Client: The target is a superoxide dismutase family protein from Terrisporobacter.

Target sequence: MKLPIINNKMTRVFSSYRHEYPTAVALISGNEDYPSIKGEVLFYQLDDGVYIRAYIIGLPETNSKGEPVKFHGFHIHENWNCNQNNSCESFPFAGKHFNPHNNKHPFHAGDLPPILSANGLGILSVFTDAFSVIDIIERSVIIHENSDDFISQPSGNSGNKIACGVILPYHY

Starting binder: NDDDANKRPAAVVKAQGALYAVYYNSDDDTYEIVVAKEFADEELAEDFEEIFERYGYDVSKLVIIIE

The predicted pose of the binder on its target:
């Protein structure tokens, strides 16, 4: 009796998740306007892609214009530097979306599905073949104020950056 | 500010059920971990040292900053 290959792939992903520590982690913190945003993004290197789990709290459901928001743009940016500047653009040193193959939004390697806020709680799991974990070490994870429209350049009209975390090796 | 060029995030360590960011300070040639006062103790420090040894860091460069 021969079982379908699809079951083996699903089982392997599940087993890696339950048995392995992440390969890298980004610790997420909000900017000065959103100090309650905290969380973690876990990265698991698998044979044929990267499994990502995001756990975020304190997500706003109203933007700075007073408009309702549920989805927040969620991207890997090229630079490690999550310093919150003193007066101007939030996270100005993070750079552009991670884009090693010179594509347009939403086909940057760093372009990910948005995070849905459920009363401030965001939980997301995604599997991508766009990069390996080593490709993204010392890059940053950015959460945006608004949703990603998946069309507008360069960032899907996602608006301001409201949280940042550096993707770092995980040690235990 | 002047510390941005001289301090750089290096790793995340897990100890006693919590995650801690490790920063490399190039001015001092040290690895800094900030710990809240209520969680700082000798057992946590020993855990950091063991992790440093496991991953090839120089334990003598570990600095625990209590806030």
């Amino acid at each position: 009796m021969k079982l379908p290959i699809i079951n083996n792939k699903m089982t392997r992903v599940f087993s890696s998740y339950r048995h392995e520590y992440p390969t890298a982690v980004a610790l997420i913190s909000g900017n000065e306007d959103y100090p309650s945003i905290k969380g973690e993004v876990l990265f698991y290197q698998l044979d044929d892609g990267v499994y990502i789990r995001a756990y975020i709290i304190g997500l706003p459901e109203t933007n700075s214009k007073g408009e309702p928001v549920k989805f927040h743009g969620f991207h890997i940016h090229e630079n490690w530097n999550c310093n919150q500047n003193n007066s101007c653009e939030s996270f100005p040193f993070a750079g552009k979306h991670f884009n090693p193959h010179n594509n347009k939004h939403p086909f940057h390697a760093g372009d990910l599905p948005p995070i849905l806020s459920a009363n401030g709680l965001g939980i997301l799991s995604v599997f991508t073949d766009a990069f390996s974990v080593i490709d993204i070490i010392e890059r940053s994870v950015i959460i945006h104020e608004n949703s990603d429209d998946f069309i507008s350049q360069p960032s899907g009209n996602s608006g301001n950056k409201i949280a940042c975390g550096v993707i770092l090796p995980y040690h235990y | 500010n002047d510390d941005d060029a001289n301090k750089r995030p290096a790793a995340v360590v897990k100890a006693q059920g919590a995650l801690y960011a490790v920063y490399y300070n190039s001015d001092d040639d040290t690895y800094e971990i900030v710990v809240a006062k209520e969680f700082a103790d000798e057992e946590l420090a020993e855990d950091f040292e063991e992790i440093f040894e496991r991953y090839g860091y120089d334990v003598s460069k570990l600095v625990i900053i209590i806030e």

Consultant: All the structures and outcomes here are computed predictions, untested by experiment.

Client: What happens when binder aspartate 2 goes to serine, alanine 21 to threonine and glutamate 53 to aspartate?

Consultant: Computed binding goes down sharply, and the binder sits differently on the target. Ala21, in its second strand, only grazes target Leu27, whereas Thr21 hydrogen bonds to the backbone of target Ile123. Loop position 2 and helix position 53 make no lasting contact either way, so the cause of the move is unclear. The starting binder remains the working design.

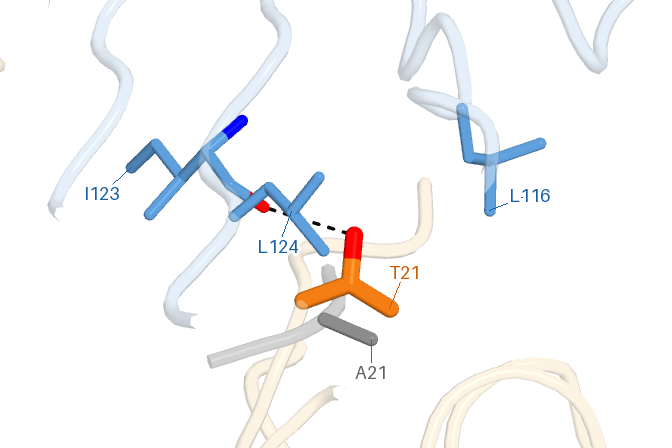
Alanine 21 to threonine, overlaid near target Leu116, Ile123 and Leu124, with the old side chain gray, the new one orange and target residues blue. Each close-up shows one of several predicted models, with close polar atoms joined by dashes; some don't hold up in repeat predictions, and the text doesn't count them.

Client: And alanine 10 to serine, valine 12 to phenylalanine, valine 13 to lysine and arginine 54 to lysine?

Consultant: This mutant underperforms badly in silico. Val12, in the binder's first strand, nestles against target Val25, Leu27 and Leu168, while its backbone hydrogen bonds to target Pro169 and His171. Binder Val13 also rests on His171. The mutant shifts position, and Ser10, Phe12 and Lys13 all lose contact. At binder position 54, a hydrogen bond to the backbone of target Tyr172 gives way to a salt bridge with target Glu40. Phenylalanine may be too bulky for the valine's niche, though that swap isn't isolated.

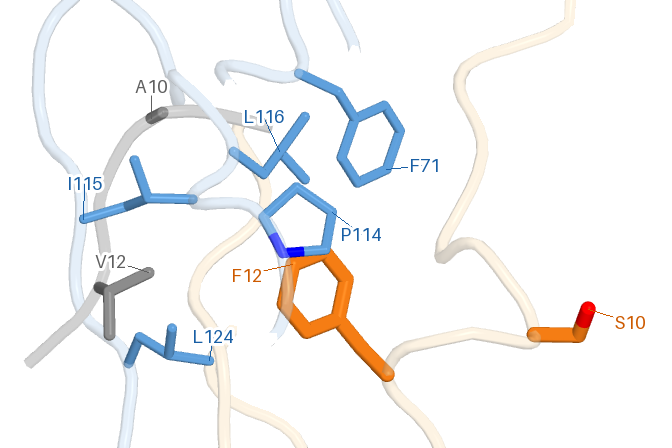
Valine 12 to phenylalanine and alanine 10 to serine, overlaid near target Phe71, Leu116 and Leu124.

Client: What about proline 9 to alanine, alanine 10 to arginine, valine 13 to threonine and alanine 21 to phenylalanine?

Consultant: It is expected to be a weaker binder. Pro9 lays its ring against target Trp80, Val166 and Leu168. The mutant docks elsewhere, with Ala9 against target Phe71 and Leu116, Thr13 and Phe21 brushing that region, and Arg10 unengaged. Losing the proline's nonpolar fit may contribute to the move.

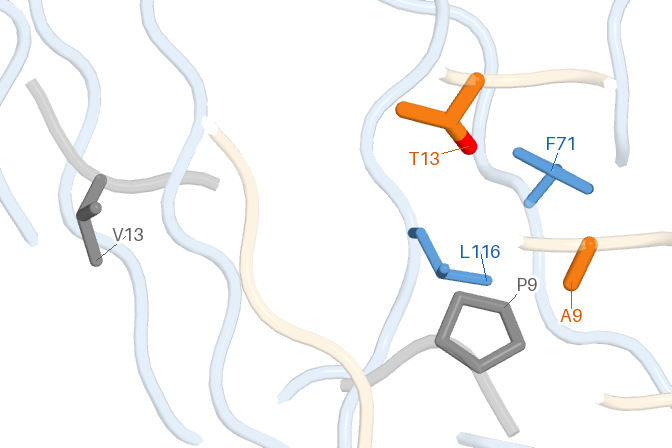
Proline 9 to alanine and valine 13 to threonine, overlaid near target Phe71 and Leu116.

Client: How do lysine 7 to glycine, leucine 19 to phenylalanine and isoleucine 51 to valine fare?

Consultant: The modelled interface deteriorates. Leu19, in the binder's second strand, touches target Leu27 and Tyr170, and Phe19 extends that to target Glu40 and Leu42. But shortening Ile51 in the binder's helix gives up target Tyr172, leaving only His171, and Gly7 loses a light touch on target Trp80. The ring's wider reach may not make up for those losses, or may itself fit poorly.

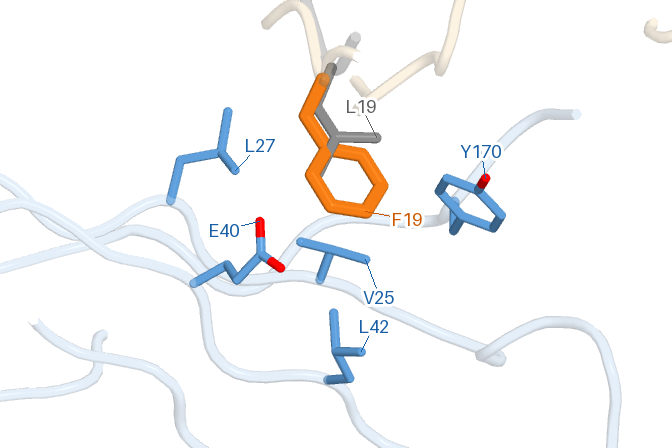
Leucine 19 to phenylalanine, with target Leu27, Glu40, Leu42 and Tyr170.

Client: Suppose arginine 8 goes to glycine, leucine 19 to glutamate and tyrosine 57 to glutamine.

Consultant: Computed binding drops steeply, and no reliable complex emerges. Binder Arg8 normally leans on target Trp80 and forms a salt bridge with target Glu138, neither of which a glycine can reproduce. Binder Tyr57, in a loop, both presses against and hydrogen bonds to target His171. Glu19 would bring negative charge to a largely nonpolar patch near target Glu40. Any of these could hurt.

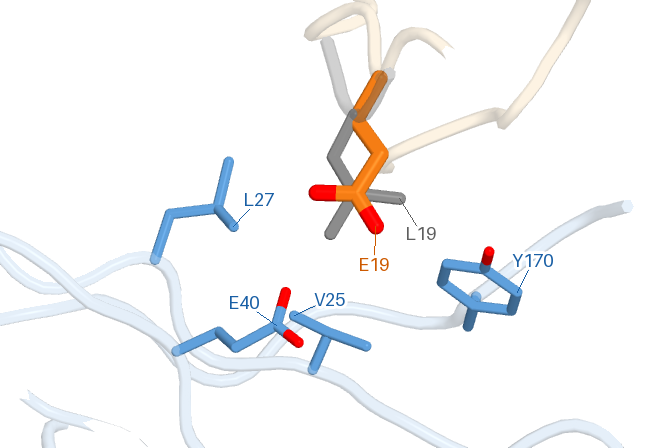
Leucine 19 to glutamate, with target Val25, Leu27, Glu40 and Tyr170.

Client: What comes of alanine 10 to valine, arginine 54 to lysine and glutamate 67 to glutamine?

Consultant: This mutant outperforms the working design in silico and takes its place, with all three swaps carried forward. The contacts at these positions don't explain the gain. Val10 skims target Leu168 and Pro169 as alanine does, Lys54 keeps the hydrogen bond to the backbone of target Tyr172, and Gln67 has no partner on the target. Valine's liking for strands might steady the binder's first strand, but that is an inference.

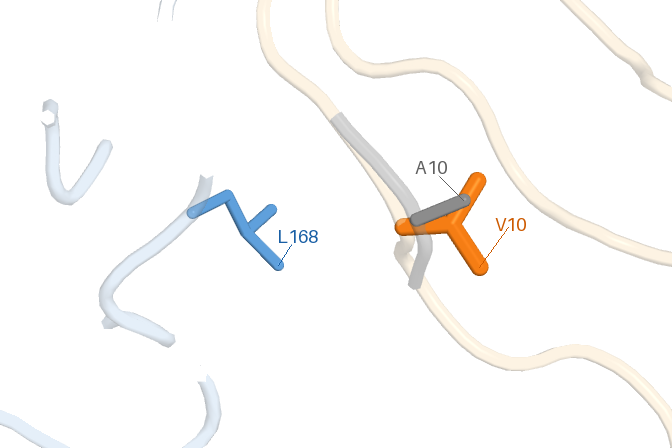
Alanine 10 to valine, with target Leu168.

Client: From there, what about lysine 14 to proline, alanine 18 to glutamine and aspartate 27 to lysine?

Consultant: These swaps are expected to reduce affinity greatly, and the binder finds no convincing placement. Its Lys14 lies against target Tyr170 and makes a backbone hydrogen bond with target His171. Proline lacks an amide hydrogen and fits poorly into paired strands. Since binder positions 18 and 27 have no stable contact to lose, it is the likeliest cause.

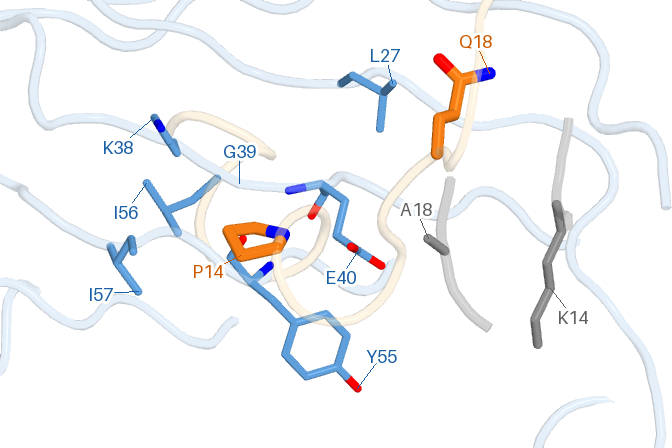
Lysine 14 to proline and alanine 18 to glutamine, overlaid near target Leu27, Lys38 and Glu40.

Client: And valine 10 to glycine, alanine 11 to asparagine and valine 12 to threonine?

Consultant: The modelled interface deteriorates severely, leaving no trustworthy arrangement. This stretch of the binder runs along the target's last strand, with Ala11 against target His171. Glycine and asparagine both favor strands less than valine does, and Thr12 would put a hydroxyl among target Val25, Leu27 and Leu168. Strand shape and nonpolar packing plausibly suffer together.

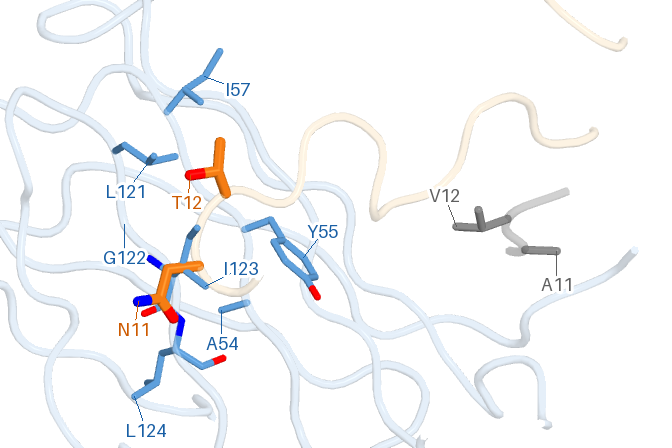
Valine 12 to threonine and alanine 11 to asparagine, overlaid near target Tyr55, Ile57 and Ile123.

Client: What do arginine 8 to isoleucine, valine 13 to alanine and tyrosine 20 to aspartate do?

Consultant: Computed binding goes down, and the binder relocates. Ile8 loses target Trp80, and Ala13 exchanges target His171 for a faint touch on Pro113. Binder Tyr20 only brushes target Leu27, but Asp20 lies against target Leu124 and hydrogen bonds to Ser125. Those new bonds apparently don't repay leaving the original site.

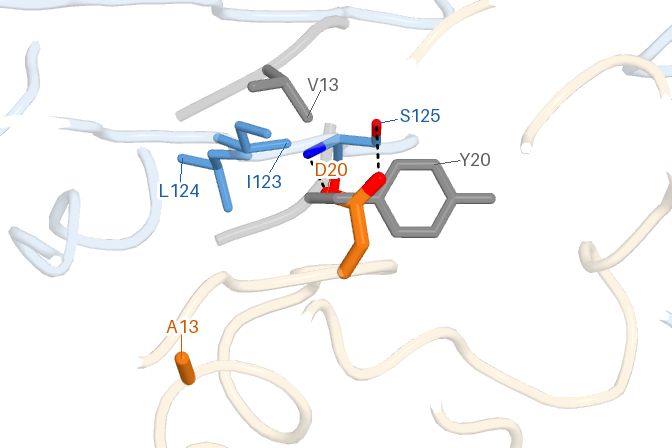
Tyrosine 20 to aspartate and valine 13 to alanine, overlaid near target Ile123, Leu124 and Ser125.

Client: What if arginine 8 to isoleucine comes with valine 10 to isoleucine, tyrosine 55 to methionine and tyrosine 57 to histidine?

Consultant: That mutant underperforms in silico. Ile8 holds on to target Trp80 here, and Ile10 behaves like valine. Met55, in the helix, still touches target His171 but cannot make tyrosine's hydrogen bond to the backbone of target Tyr172. His57 loses its hold on His171 altogether, and binder Lys54 also lets go of Tyr172. The weakened grip on the target's chain end is a plausible reason.

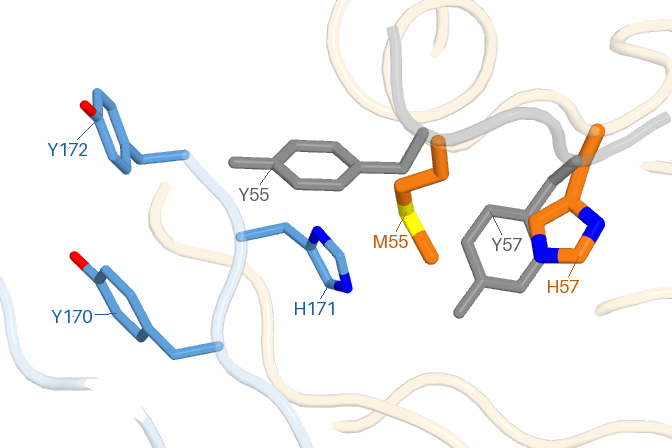
Tyrosine 55 to methionine and tyrosine 57 to histidine, with target Tyr170, His171 and Tyr172.

Client: How about valine 10 to alanine, lysine 14 to proline, leucine 19 to glutamine and valine 34 to threonine?

Consultant: It is expected to be a far weaker binder, with no dependable docking. Pro14 again threatens the backbone pairing with target His171, and Gln19 makes polar a side chain that meets target Leu27, Glu40 and Tyr170. These seem likelier causes than Ala10, which the starting binder accommodates, or position 34, which makes no lasting contact.

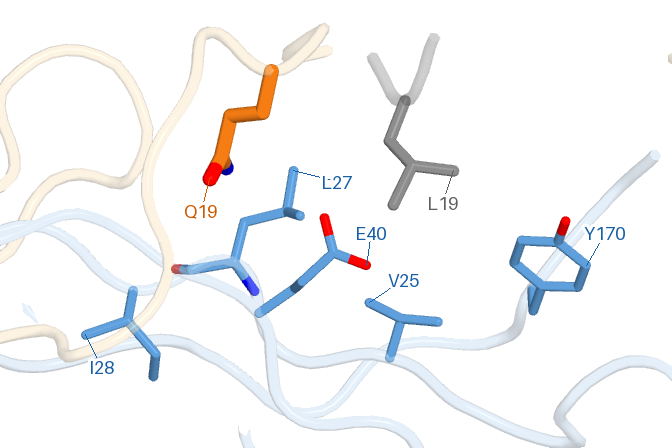
Leucine 19 to glutamine, overlaid near target Val25, Leu27, Glu40 and Tyr170.

Client: And alanine 5 to valine, valine 10 to alanine, lysine 14 to tyrosine and tyrosine 57 to serine?

Consultant: Computed binding falls a long way, again without a credible complex. Unlike proline, Tyr14 could keep the backbone hydrogen bond, though its ring might crowd target Tyr170. Ser57 is probably too short to replace tyrosine against target His171. Binder Ala5 has no contact to lose and Val10 only a slight one, so suspicion falls on positions 14 and 57.

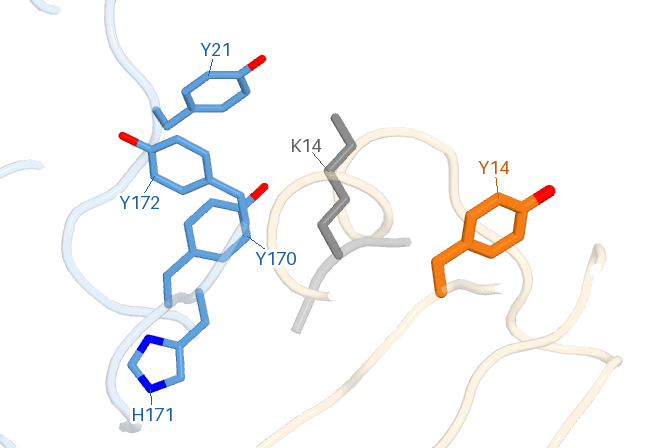
Lysine 14 to tyrosine, overlaid near target Tyr21, Tyr170, His171 and Tyr172.

Client: What happens with aspartate 2 to serine, aspartate 3 to asparagine, alanine 21 to threonine and glutamate 50 to arginine?

Consultant: The modelled interface improves, and this becomes the working design, keeping all four swaps. Thr21 lightly touches target Leu168 as well as Leu27, and Arg50, in the helix, just reaches target Tyr172, which glutamate does not. Ser2 and Asn3 stay unengaged. The binder also becomes less negative, which might help near target Glu40 and Glu138, but no swap can be credited alone. Ser2 and Thr21 appear in the first mutant too, so their effect evidently depends on what accompanies them.

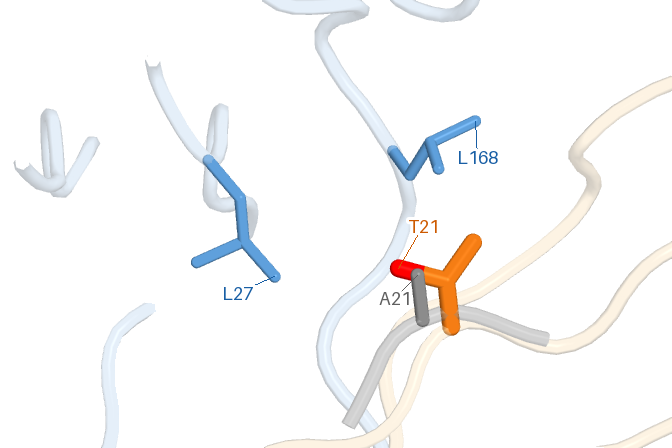
Alanine 21 to threonine, with target Leu27 and Leu168.

Client: On that background, what about arginine 8 to glutamine, threonine 21 to isoleucine and isoleucine 51 to lysine?

Consultant: Together they are expected to reduce affinity. Gln8 stays on target Trp80, but the salt bridge to target Glu138 becomes a neutral hydrogen bond. Lys51 keeps target Tyr172 and loses His171. Ile21 sits more firmly on target Leu27, without touching Leu168. Binder Val12 and Lys14 gain contact with target Tyr170 and Tyr172 respectively, yet the lost charge pairing and altered helix packing may matter more.

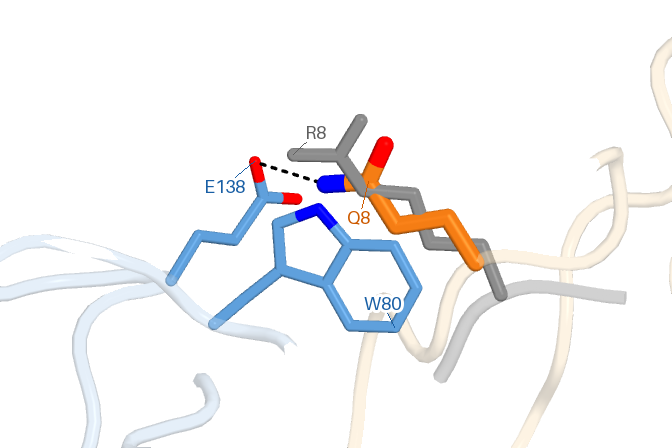
Arginine 8 to glutamine, with target Trp80 and Glu138.

Client: And valine 22 to alanine, glutamate 49 to alanine and phenylalanine 52 to methionine?

Consultant: Computed binding is essentially unchanged, and the working design stays. None of these strand and helix positions engages the target before or after. Binder Tyr55 loses its hydrogen bond to target Tyr172 at no evident cost, so that bond alone may be dispensable.

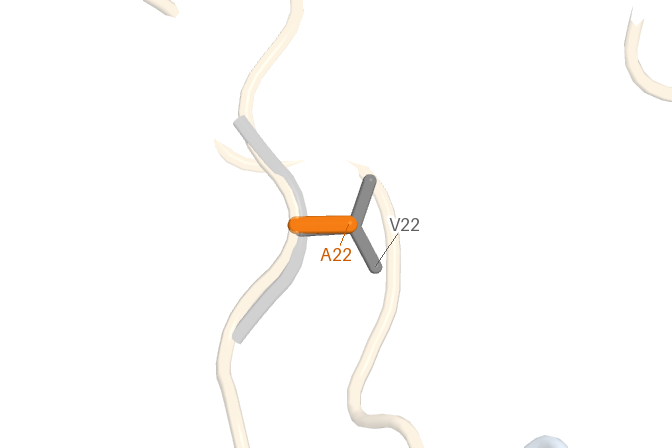
Valine 22 to alanine, with no target residue close enough to draw.

Client: What do alanine 5 to proline, alanine 18 to glutamine and aspartate 47 to glutamate give?

Consultant: The mutant performs about equally in silico and is not carried forward. The swapped residues make no stable contact. Elsewhere, binder Asn3 gains a hydrogen bond to the backbone of target Gln84, binder Leu19 meets target Glu40, and binder Ile51 slips off target His171. Gln18 being tolerated here strengthens the case against Pro14 in the earlier mutant containing both.

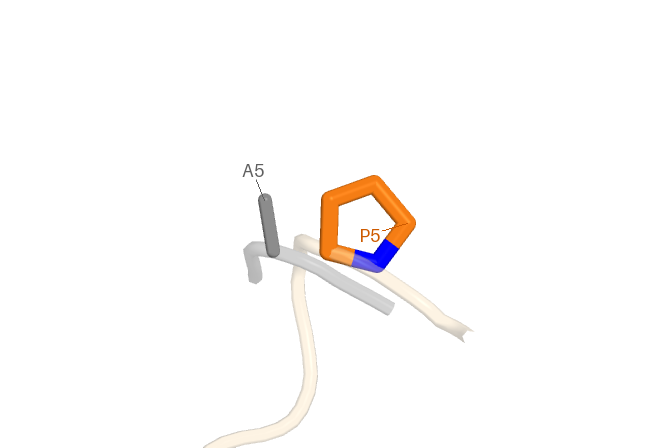
Alanine 5 to proline, with no target residue near enough to show.

Client: How about arginine 8 to lysine, valine 13 to glutamate and arginine 50 to glutamine?

Consultant: The modelled interface deteriorates drastically as the binder changes position. Lys8 keeps the charge but holds neither target Trp80 nor Glu138, Glu13 leaves target His171, and Gln50 loses target Tyr172. Every mutant that replaces Val13 docks differently, which suggests the valine helps seat the strand, although it never changes alone.

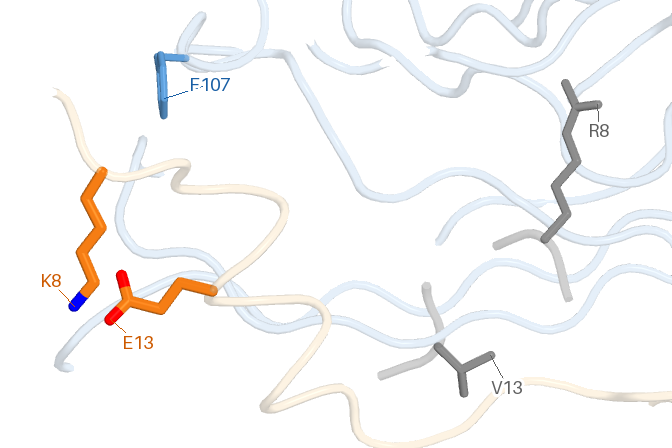
Arginine 8 to lysine and valine 13 to glutamate, overlaid near target Phe107.

Client: Which design comes out best overall?

Consultant: The working design, which adds Ser2, Asn3, Val10, Thr21, Arg50, Lys54 and Gln67 to the starting binder. It is expected to be a stronger binder than the start, and its interface is modelled with confidence.

Final binder: NSNDANKRPVAVVKAQGALYTVYYNSDDDTYEIVVAKEFADEELAEDFERIFEKYGYDVSKLVIIIQ

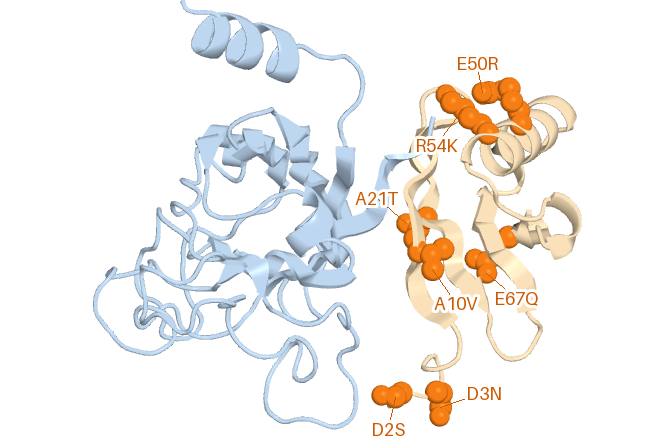
The whole final complex, with the target pale blue, the binder pale orange and side chains that differ from the start as orange spheres.

Client: So what does this target want from a binder?

Consultant: The predictions favor a strand that pairs with the target's last strand, through backbone hydrogen bonds from binder positions 12 and 14 to target Pro169 and His171. Along it, they favor Arg8 for target Trp80 and Glu138, Pro9 for the nonpolar patch beside Trp80, and compact nonpolar residues at 10 to 13, particularly Val12 against target Leu27 and Leu168. Binder Lys14 and Leu19 cover target Tyr170. Around target His171 and Tyr172, they favor nonpolar Ile51, a long hydrogen bond donor at 54, and tyrosines at 55 and 57.

They disfavor mutants with proline at binder position 14, bulky or polar residues at 12 and 13, polar ones at 19, or replacements for Arg8 and Tyr57, though these all come in combination with other swaps. The predicted gains come from changes at the edges of the interface or beyond it, with its core left intact.